Client: The target is the pesticidal crystal protein Cry22Aa Ig-like domain-containing protein from an unclassified Carnobacterium, possibly just one domain of it: MEKTFQTNELTTPVIEAGNIELRVGESYDLLVGVTAVDSSGKDISRELEVENGIDVHKEGIYSVHYSIRDSSGCKVTKTVRAKVS

The starting antibody Fv, numbered sequentially along each chain, is: VH: EVQLQESGPSLVKPSQTLSLTCSVTGDSITSGGWSWIRKFPGNKLEYMGYISSKENTYYHPSLKSRISITRDTSKNQHYLQLSSVTTEDTATYYCANDKLSYWGEGTLVTVSA VL: DIVLTQSPATLSVTPGDSVSLSCRASQSIEEVLHWYQQKSHESPRLLIKYANELQSGIPSRFSGSGSGTDFTLSINSVETEDFGMYFCQQDRVSPFTFGGGTKLEIK

In silico complex, binder last:
Amino acid sequence: MEKTFQTNELTTPVIEAGNIELRVGESYDLLVGVTAVDSSGKDISRELEVENGIDVHKEGIYSVHYSIRDSSGCKVTKTVRAKVS
Amino acid sequence: EVQLQESGPSLVKPSQTLSLTCSVTGDSITSGGWSWIRKFPGNKLEYMGYISSKENTYYHPSLKSRISITRDTSKNQHYLQLSSVTTEDTATYYCANDKLSYWGEGTLVTVSA
Amino acid sequence: DIVLTQSPATLSVTPGDSVSLSCRASQSIEEVLHWYQQKSHESPRLLIKYANELQSGIPSRFSGSGSGTDFTLSINSVETEDFGMYFCQQDRVSPFTFGGGTKLEIK
């Protein structure tokens, strides 16, 4: 096992999310492929919240804001782009 | 639509506990989280902490030994208690929703002997 | 803790002028920066979320830009009701922090 305890001992939760590509009118789920872990590496993705203003029927670039709170109440927010084309 | 109003004493003596109430109308306090913020003389703002819809709390590290945020769902109120106050706790205290988009009017609390 | 530094501390303008207010973060907060207005005897009012997302009911003369560490609030053609304090705030990571504010005042 590689010794990574310093890189694995996070002080805040971490969100992994990428930019999103949608076609006009496409059915979508913003939580698919998005994960969050707490400072111990525990998967807390079920606690993810998402904020967005996507109109999937209108072409454009939209911002998507994911946030997560761990059991200590610490919050992290990550913003990605959603392109509707 | 959502309105918040702070209430409590305007003057507190050093070493006492400051207790404030935030009354919420236009939404249930169980639908989201609620925050406390204070503004010191000189326009310095400090986020103090919050309570979630599940009653999990977050407190600013500098306050965590002295602060308590609680709620009473039957009264649709949440509360701030700050113990062992000093003159450095003199500030205008605001309650707000978790996203900081709805704020109360603020209440000035002076800590003075 | 992430320090937000606002400049200038005071900005004196004539109604009709266009202005820009600066907020700089001590480390990257991506786009997770919000702008508030506070007029005398009022509570803070949210203007802009996530650097550039104008909130409902806020006049279109307000706009925001920036990412990473450098952010700008712009007011195109200042009106008399715009004078007051302006604060930036980050909640990219706890503890959440505010900038020291810029006072916009009439020249």
């Amino acid at each position: 096992m590689e010794k990574t305890f310093q890189t694995n001992e996070l002080t805040t939760p971490v969100i992994e999310a990428g930019n999103i590509e949608l076609r006009v009118g496409e059915s979508y789920d913003l939580l698919v492929g998005v994960t969050a872990v707490d400072s111990s590496g525990k998967d807390i993705s079920r606690e993810l919240e998402v904020e967005n203003g996507i109109d999937v029927h209108k072409e454009g670039i939209y911002s998507v804001h994911y946030s997560i709170r761990d059991s200590s109440g610490c919050k992290v927010t990550k913003t990605v782009r959603a392109k509707v084309s | 639509e959502v309105q918040l109003q702070e209430s409590g004493p305007s003057l507190v003596k050093p070493s006492q506990t400051l207790s404030l109430t935030c009354s919420v109308t236009g939404d249930s306090i169980t639908s989201g989280g609620w925050s406390w913020i204070r503004k010191f003389p000189g326009n310095k703002l400090e986020y103090m902490g919050y309570i979630s819809s599940k009653e999990n709390t977050y407190y600013h590290p500098s306050l965590k030994s002295r602060i308590s945020i609680t709620r009473d769902t039957s009264k649709n109120q949440h509360y701030l208690q700050l113990s062992s106050v000093t003159t450095e706790d003199t500030a205008t205290y605001y309650c707000a929703n978790d996203k900081l988009s709805y704020w109360g009017e603020g209440t000035l609390v002076t800590v003075s002997a | 803790d992430i320090v937000l530094t606002q400049s200038p501390a005071t900005l004196s303008v004539t109604p009709g002028d266009s202005v820009s207010l600066s907020c700089r973060a001590s480390q990257s907060i991506e786009e997770v920066l919000h702008w508030y207005q506070q007029k005398s005897h009022e509570s803070p009012r949210l203007l802009i979320k996530y650097a550039n997302e104008l909130q409902s009911g806020i006049p279109s003369r307000f706009s925001g830009s920036g990412s990473g560490t450098d952010f700008t609030l712009s007011i195109n053609s200042v009106e008399t009701e715009d004078f007051g304090m302006y604060f930036c705030q980050q909640d990219r990571v706890s503890p959440f922090t505010f900038g020291g504010g810029t006072k916009l005042e009439i020249k």

Consultant: All the structures and binding effects here are computed, and it would take experiments to confirm them.

Client: What does light R92Y, in CDR-L3, do?

Consultant: It leaves predicted binding about the same. Light R92 pairs its backbone with that of target T77, and tyrosine keeps this hydrogen bond. Another bond to the T77 backbone goes, as does the packing of heavy Y58 against target C74, apparently at little cost. The arginine stays.

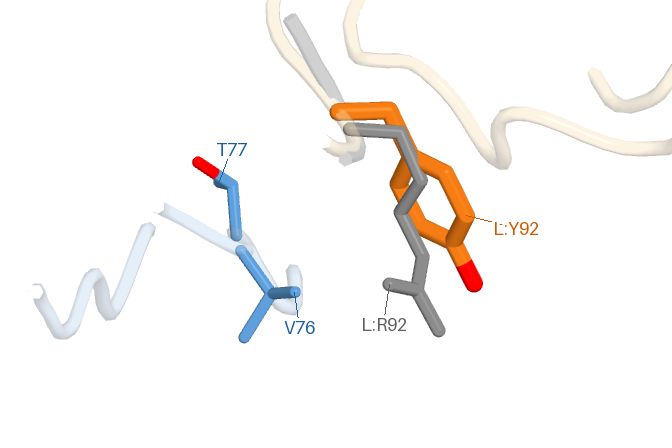
Light R92Y beside target V76 and T77, with the old side chain gray, the new one orange and target residues blue. Each close-up shows one of several predicted models, with close polar atoms joined by dashes; the text goes by what most predictions agree on, which may be fewer bonds.

Client: And its neighbor, light D91E?

Consultant: This swap is predicted to boost binding. Both acids form a salt bridge with target K75, but the glutamate mutant adds a backbone hydrogen bond to target T77. The extra methylene may let the loop settle against the strand while keeping the charges paired. This mutant becomes the working design, the basis for further swaps and comparisons.

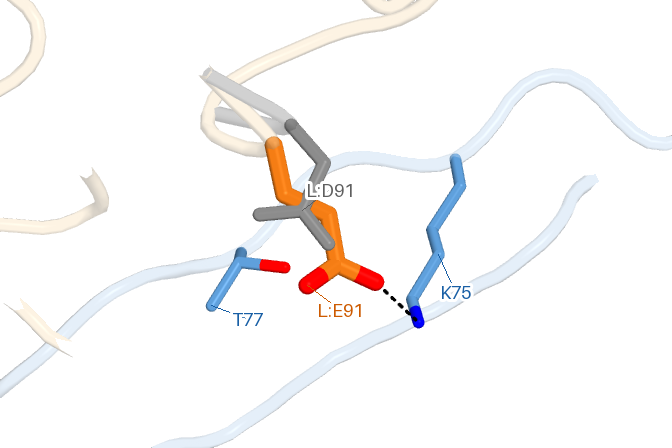
Light D91E with target K75 and T77.

Client: What about light E30W, in CDR-L1?

Consultant: The modelled interaction gets weaker. The glutamate only grazes target T77, K78 and T79, whereas tryptophan rests against K78. Heavy K99 gains a salt bridge to target E51, but light R92 loses a hydrogen bond to the target T77 backbone. The bulky ring may shift the fit enough to outweigh its new packing.

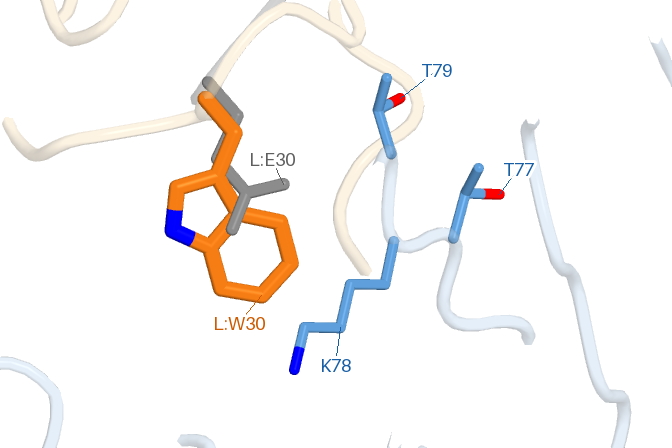
Light E30W near target T77, K78 and T79.

Client: Suppose light Y50R, in CDR-L2, comes with light E91Q.

Consultant: That mutant ranks far lower. In the working design, light Y50 hydrogen-bonds to target E51 and lies against target H65, while light E91 pairs with target K75. The swaps remove both a ring and a negative charge. No reliable bound arrangement emerges, and this mutant cannot separate their effects.

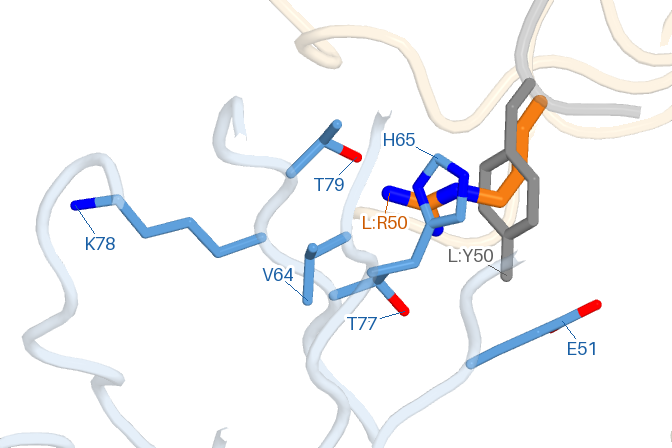
Light Y50R laid onto the earlier design's pose, near target E51, H65 and T77.

Client: How does light Y50S fare alone?

Consultant: It is expected to reduce affinity sharply. Serine keeps a hydroxyl but is probably too short to reach target E51 or cover target H65 as tyrosine does. That is an inference, since the mutant's placement on the target is uncertain.

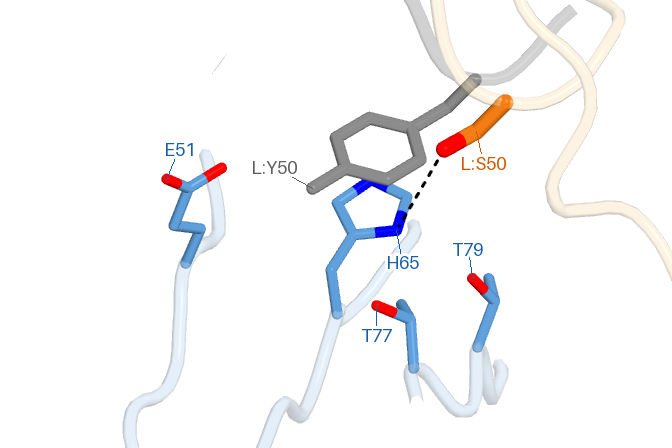
Light Y50S with target E51, H65, T77 and T79.

Client: And light Y50S together with light V93F, in CDR-L3?

Consultant: The pair is predicted to weaken binding greatly. Light V93 normally nestles against target T12 and V76, and there is no dependable pose to show where phenylalanine goes. The serine alone already causes a large drop, so we learn only that phenylalanine does not rescue it.

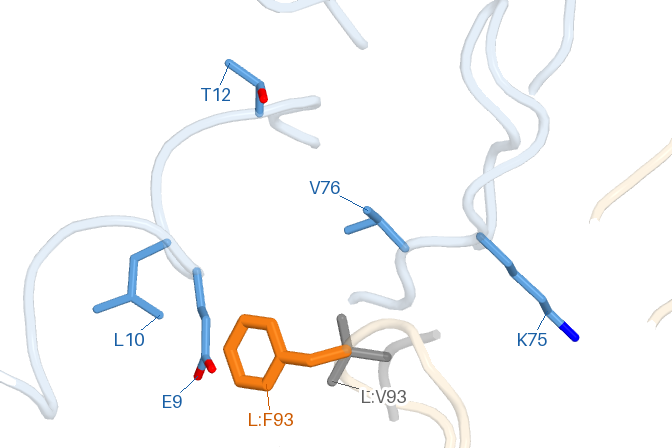
Light V93F near target T12, K75 and V76.

Client: What happens with light Y50P?

Consultant: The modelled interaction gets much weaker, with no convincing way of docking. Proline offers neither a flat aromatic face for target H65 nor a hydrogen bond donor for target E51, and its constrained backbone may also distort the loop.

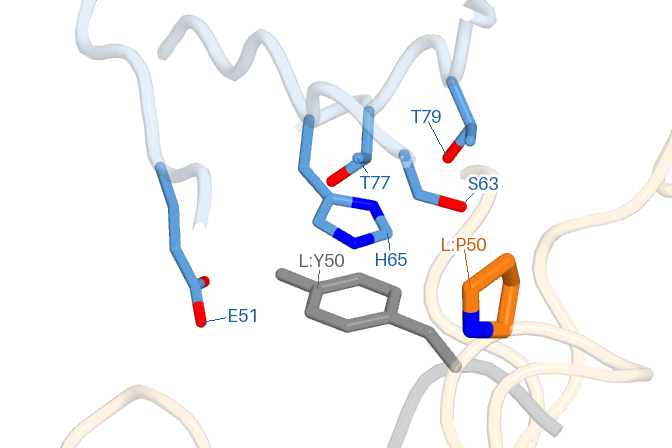
Light Y50P among target E51, S63, H65, T77 and T79.

Client: How about heavy K99D, in CDR-H3, plus light R92Y?

Consultant: Together they are predicted to diminish binding severely. Heavy K99 has no consistent target partner in the working design, and the mutant's contacts cannot be trusted, so contacts do not explain this. Light R92Y is about neutral in the starting design, which casts suspicion on the aspartate. It might be repelled by target E49 and E51, but no mutant isolates it.

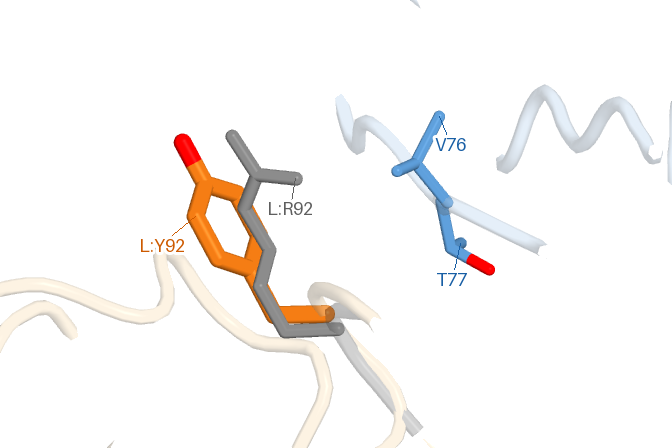
Light R92Y next to target V76 and T77.

Client: What does light Y50Q give?

Consultant: It ranks far lower. Glutamine could in principle hydrogen-bond to target E51, yet the complex has no well-defined pose. Polarity alone seems a poor substitute for a ring against target H65.

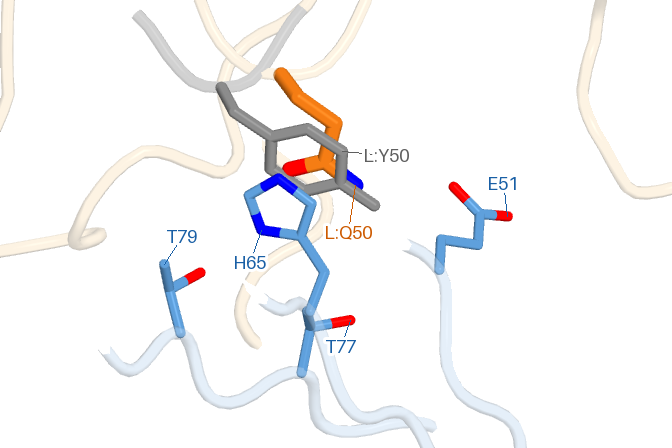
Light Y50Q with target E51, H65, T77 and T79.

Client: And light S94G, in CDR-L3?

Consultant: This is expected to reduce affinity. The serine sits against target C74 and hydrogen-bonds to the target K75 backbone, while glycine hardly meets either. Light E91 and R92 also lose backbone bonds to target T77, and light E31 loses its salt bridge to target R81. Glycine's flexibility may loosen the whole loop's hold on the strand.

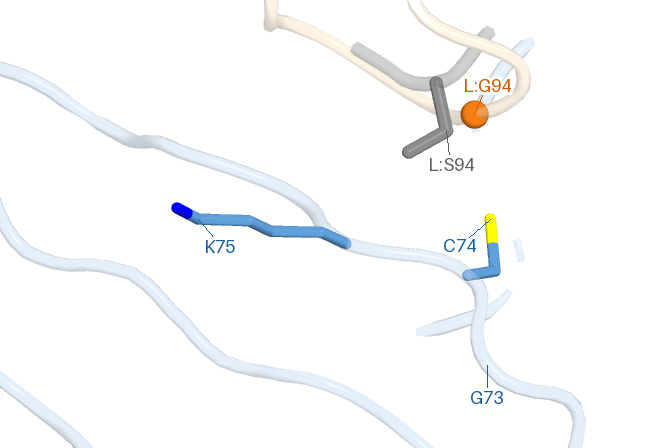
Light S94G beside target G73, C74 and K75.

Client: What is the effect of light V93I?

Consultant: The ranking is essentially unchanged. Valine fits against target T12 and V76, whereas isoleucine, though larger, only brushes those two and target K75. The extra carbon brings no evident benefit, and the working design keeps valine.

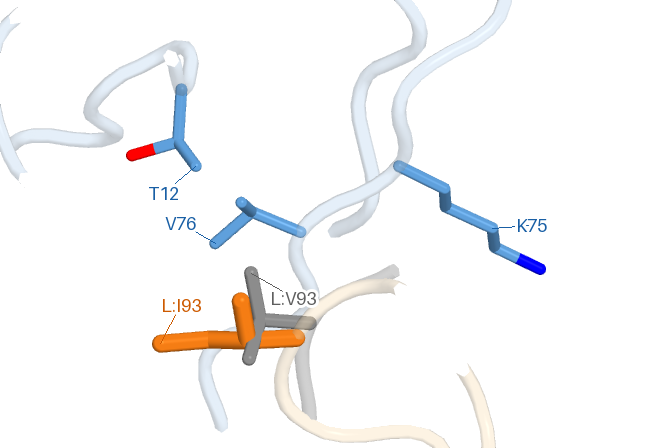
Light V93I with target T12, K75 and V76.

Client: How does heavy D98H, in CDR-H3, come out?

Consultant: It is predicted to weaken binding. The aspartate forms a salt bridge with target R69, which the mostly neutral histidine trades for a faint contact with target E49. Light R92 and S94 also lose their backbone pairing with the target, and light V93 comes away from target V76. That suggests the salt bridge helps position both chains.

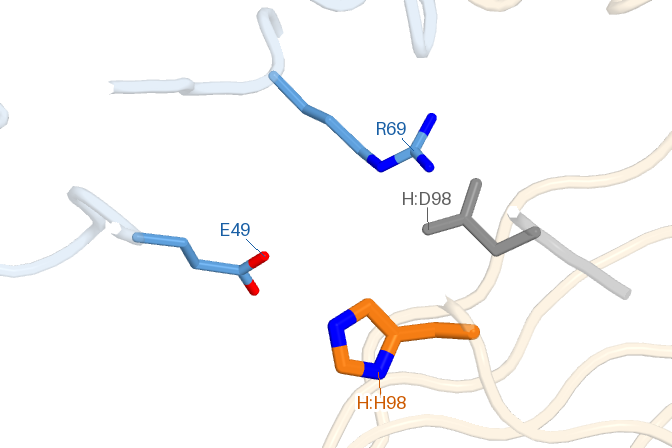
Heavy D98H with target E49 and R69.

Client: What about light E91Y?

Consultant: The modelled interaction gets weaker. Tyrosine lies along target K75, hydrogen-bonds to it and keeps the backbone bond to target T77, but gives up the salt bridge. Heavy D98 now pairs with K75 and light E31 meets target T79, yet these gains do not compensate. A negative charge seems valuable at light 91 itself.

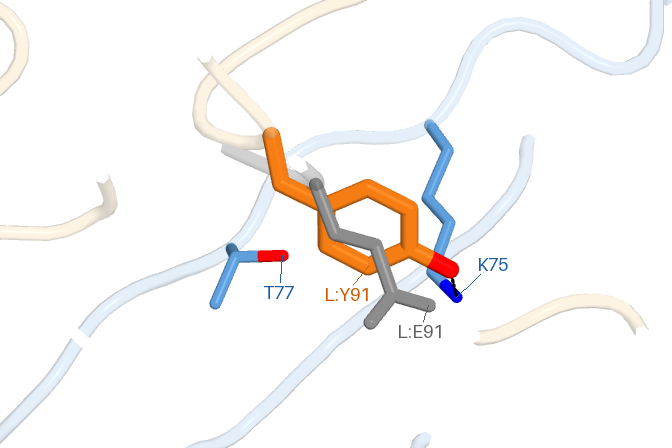
Light E91Y beside target K75 and T77.

Client: And light E30R combined with light E91I?

Consultant: That is expected to reduce affinity greatly. Isoleucine cannot make the salt bridge to target K75, and arginine puts a positive charge where light E30 skims target K78. Either could contribute, but with no credible pose and neither swap seen alone, the cause stays open.

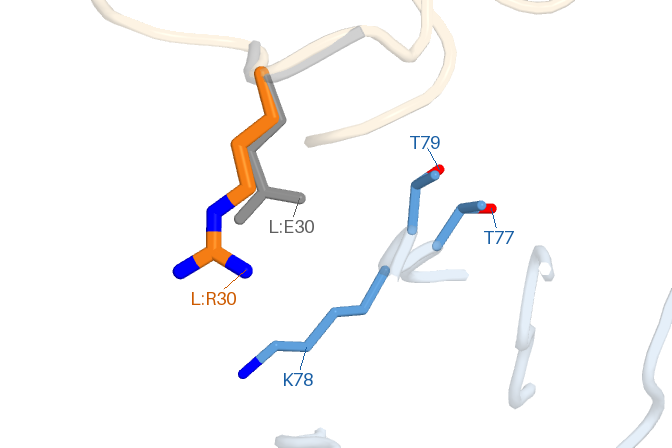
Light E30R laid onto the earlier design's pose, near target T77, K78 and T79.

Client: Take heavy T57V, in CDR-H2, with light F96L, in CDR-L3.

Consultant: This pair is predicted to strengthen binding. Heavy 57 stays at the fringe of target S72 and G73 with either side chain. Light F96 leans on target K75, whereas leucine makes no lasting target contact, and light E91 now packs against that lysine. Removing the ring may give the glutamate room, though neither swap can take the credit alone. Both join the working design.

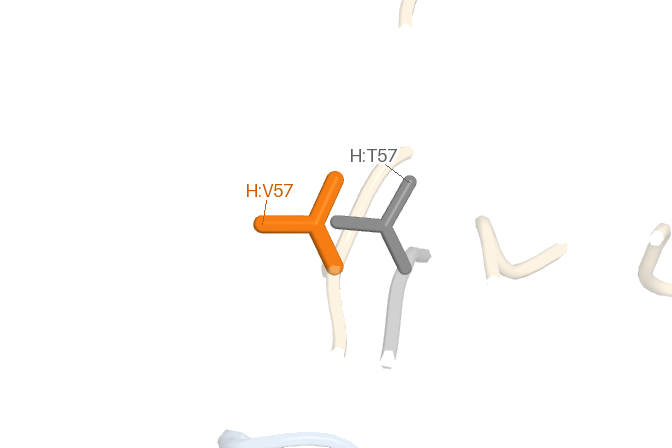
Heavy T57V, with no target residue close enough to be drawn.

Client: What does light V32A, in CDR-L1, do?

Consultant: It is expected to enhance affinity. Valine presses against target T77 and alanine scarcely reaches it, so the contacts do not account for the gain. Perhaps the smaller side chain eases crowding. The working design takes on the alanine.

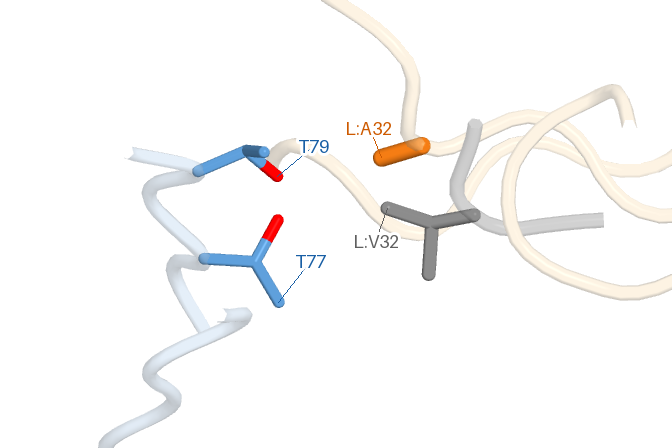
Light V32A near target T77 and T79.

Client: On that background, what about light Y50K?

Consultant: It is predicted to diminish binding sharply. By now light Y50 rests on target H65 without its hydrogen bond to target E51. Lysine might look like a partner for that acid, but no trustworthy complex results. A flexible charged chain apparently cannot stand in for the ring.

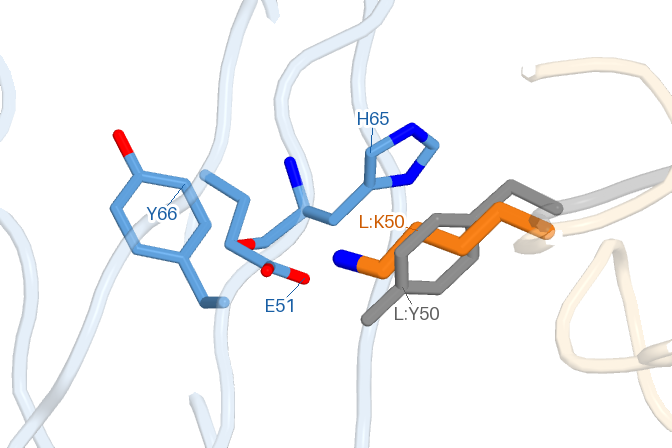
Light Y50K laid onto the earlier design's pose, near target E51, H65 and Y66.

Client: And light Y50H?

Consultant: The modelled interaction gets stronger. Histidine keeps a flat ring against target H65 while also touching and hydrogen-bonding to target E51. Light E31 gains a hydrogen bond to target S63 and packing with H65. In exchange, heavy Y58 leaves target C74, heavy K99 loses a salt bridge to E51, and light E53 stops packing against H65. A compact polar ring seems to suit this spot, and the swap is kept.

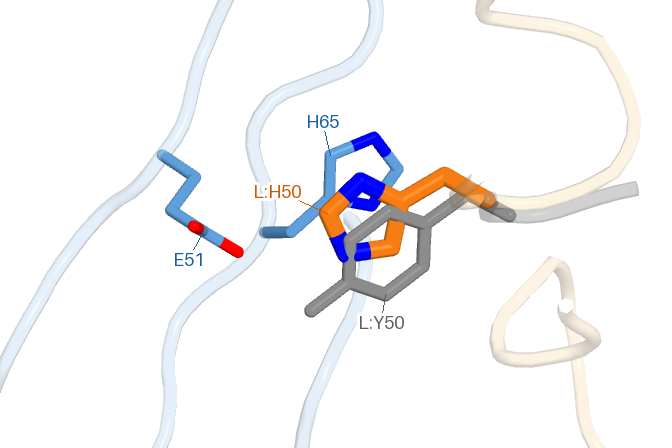
Light Y50H with target E51 and H65.

Client: Which design comes out best overall?

Consultant: The one carrying heavy T57V and light V32A, Y50H, D91E and F96L. It ranks far higher than the start, with a confidently predicted interface: VH: EVQLQESGPSLVKPSQTLSLTCSVTGDSITSGGWSWIRKFPGNKLEYMGYISSKENVYYHPSLKSRISITRDTSKNQHYLQLSSVTTEDTATYYCANDKLSYWGEGTLVTVSA VL: DIVLTQSPATLSVTPGDSVSLSCRASQSIEEALHWYQQKSHESPRLLIKHANELQSGIPSRFSGSGSGTDFTLSINSVETEDFGMYFCQQERVSPLTFGGGTKLEIK

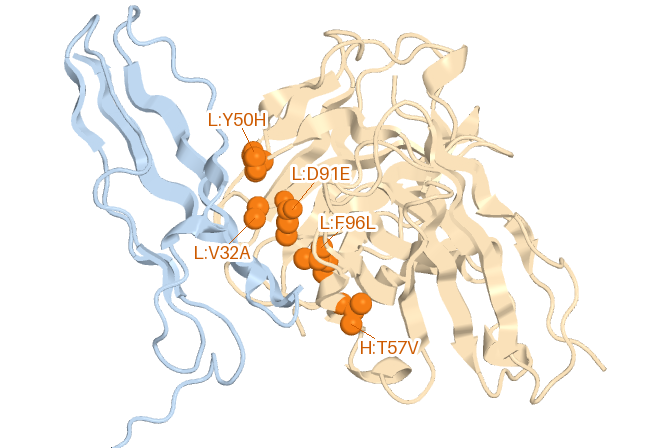
The whole final complex, with the target pale blue, the binder pale orange and side chains that differ from the start as orange spheres.

Client: So what does this target want from a binder?

Consultant: The predictions favor a CDR-L3 that runs along the target strand from C74 to T77, held by backbone hydrogen bonds from light 91, 92 and 94. Light 92 accepts arginine or tyrosine, and light 93 accepts valine or isoleucine near target T12 and V76. Light 94 does better with serine than glycine.

They also favor acids facing the target's basic residues: aspartate at heavy 98 for target R69, and glutamate at light 91 for target K75. Salt bridges from light E31 to target R81 and from light K49 to target E51 round out the modelled interface, though no swap probes them directly.

At light 50, the preference is for an aromatic ring that can hydrogen-bond beside target E51 and H65, with histidine ahead of tyrosine. Alanine is favored over valine at light 32, and light L96 with heavy V57 is favored as a pair.

The predictions argue most strongly against serine, proline, glutamine or lysine at light 50. They also disfavor losing the acid at heavy 98 or light 91 and placing tryptophan at light 30. Charge reversals at heavy 99 and light 30 are suspect, although each appears only alongside another swap.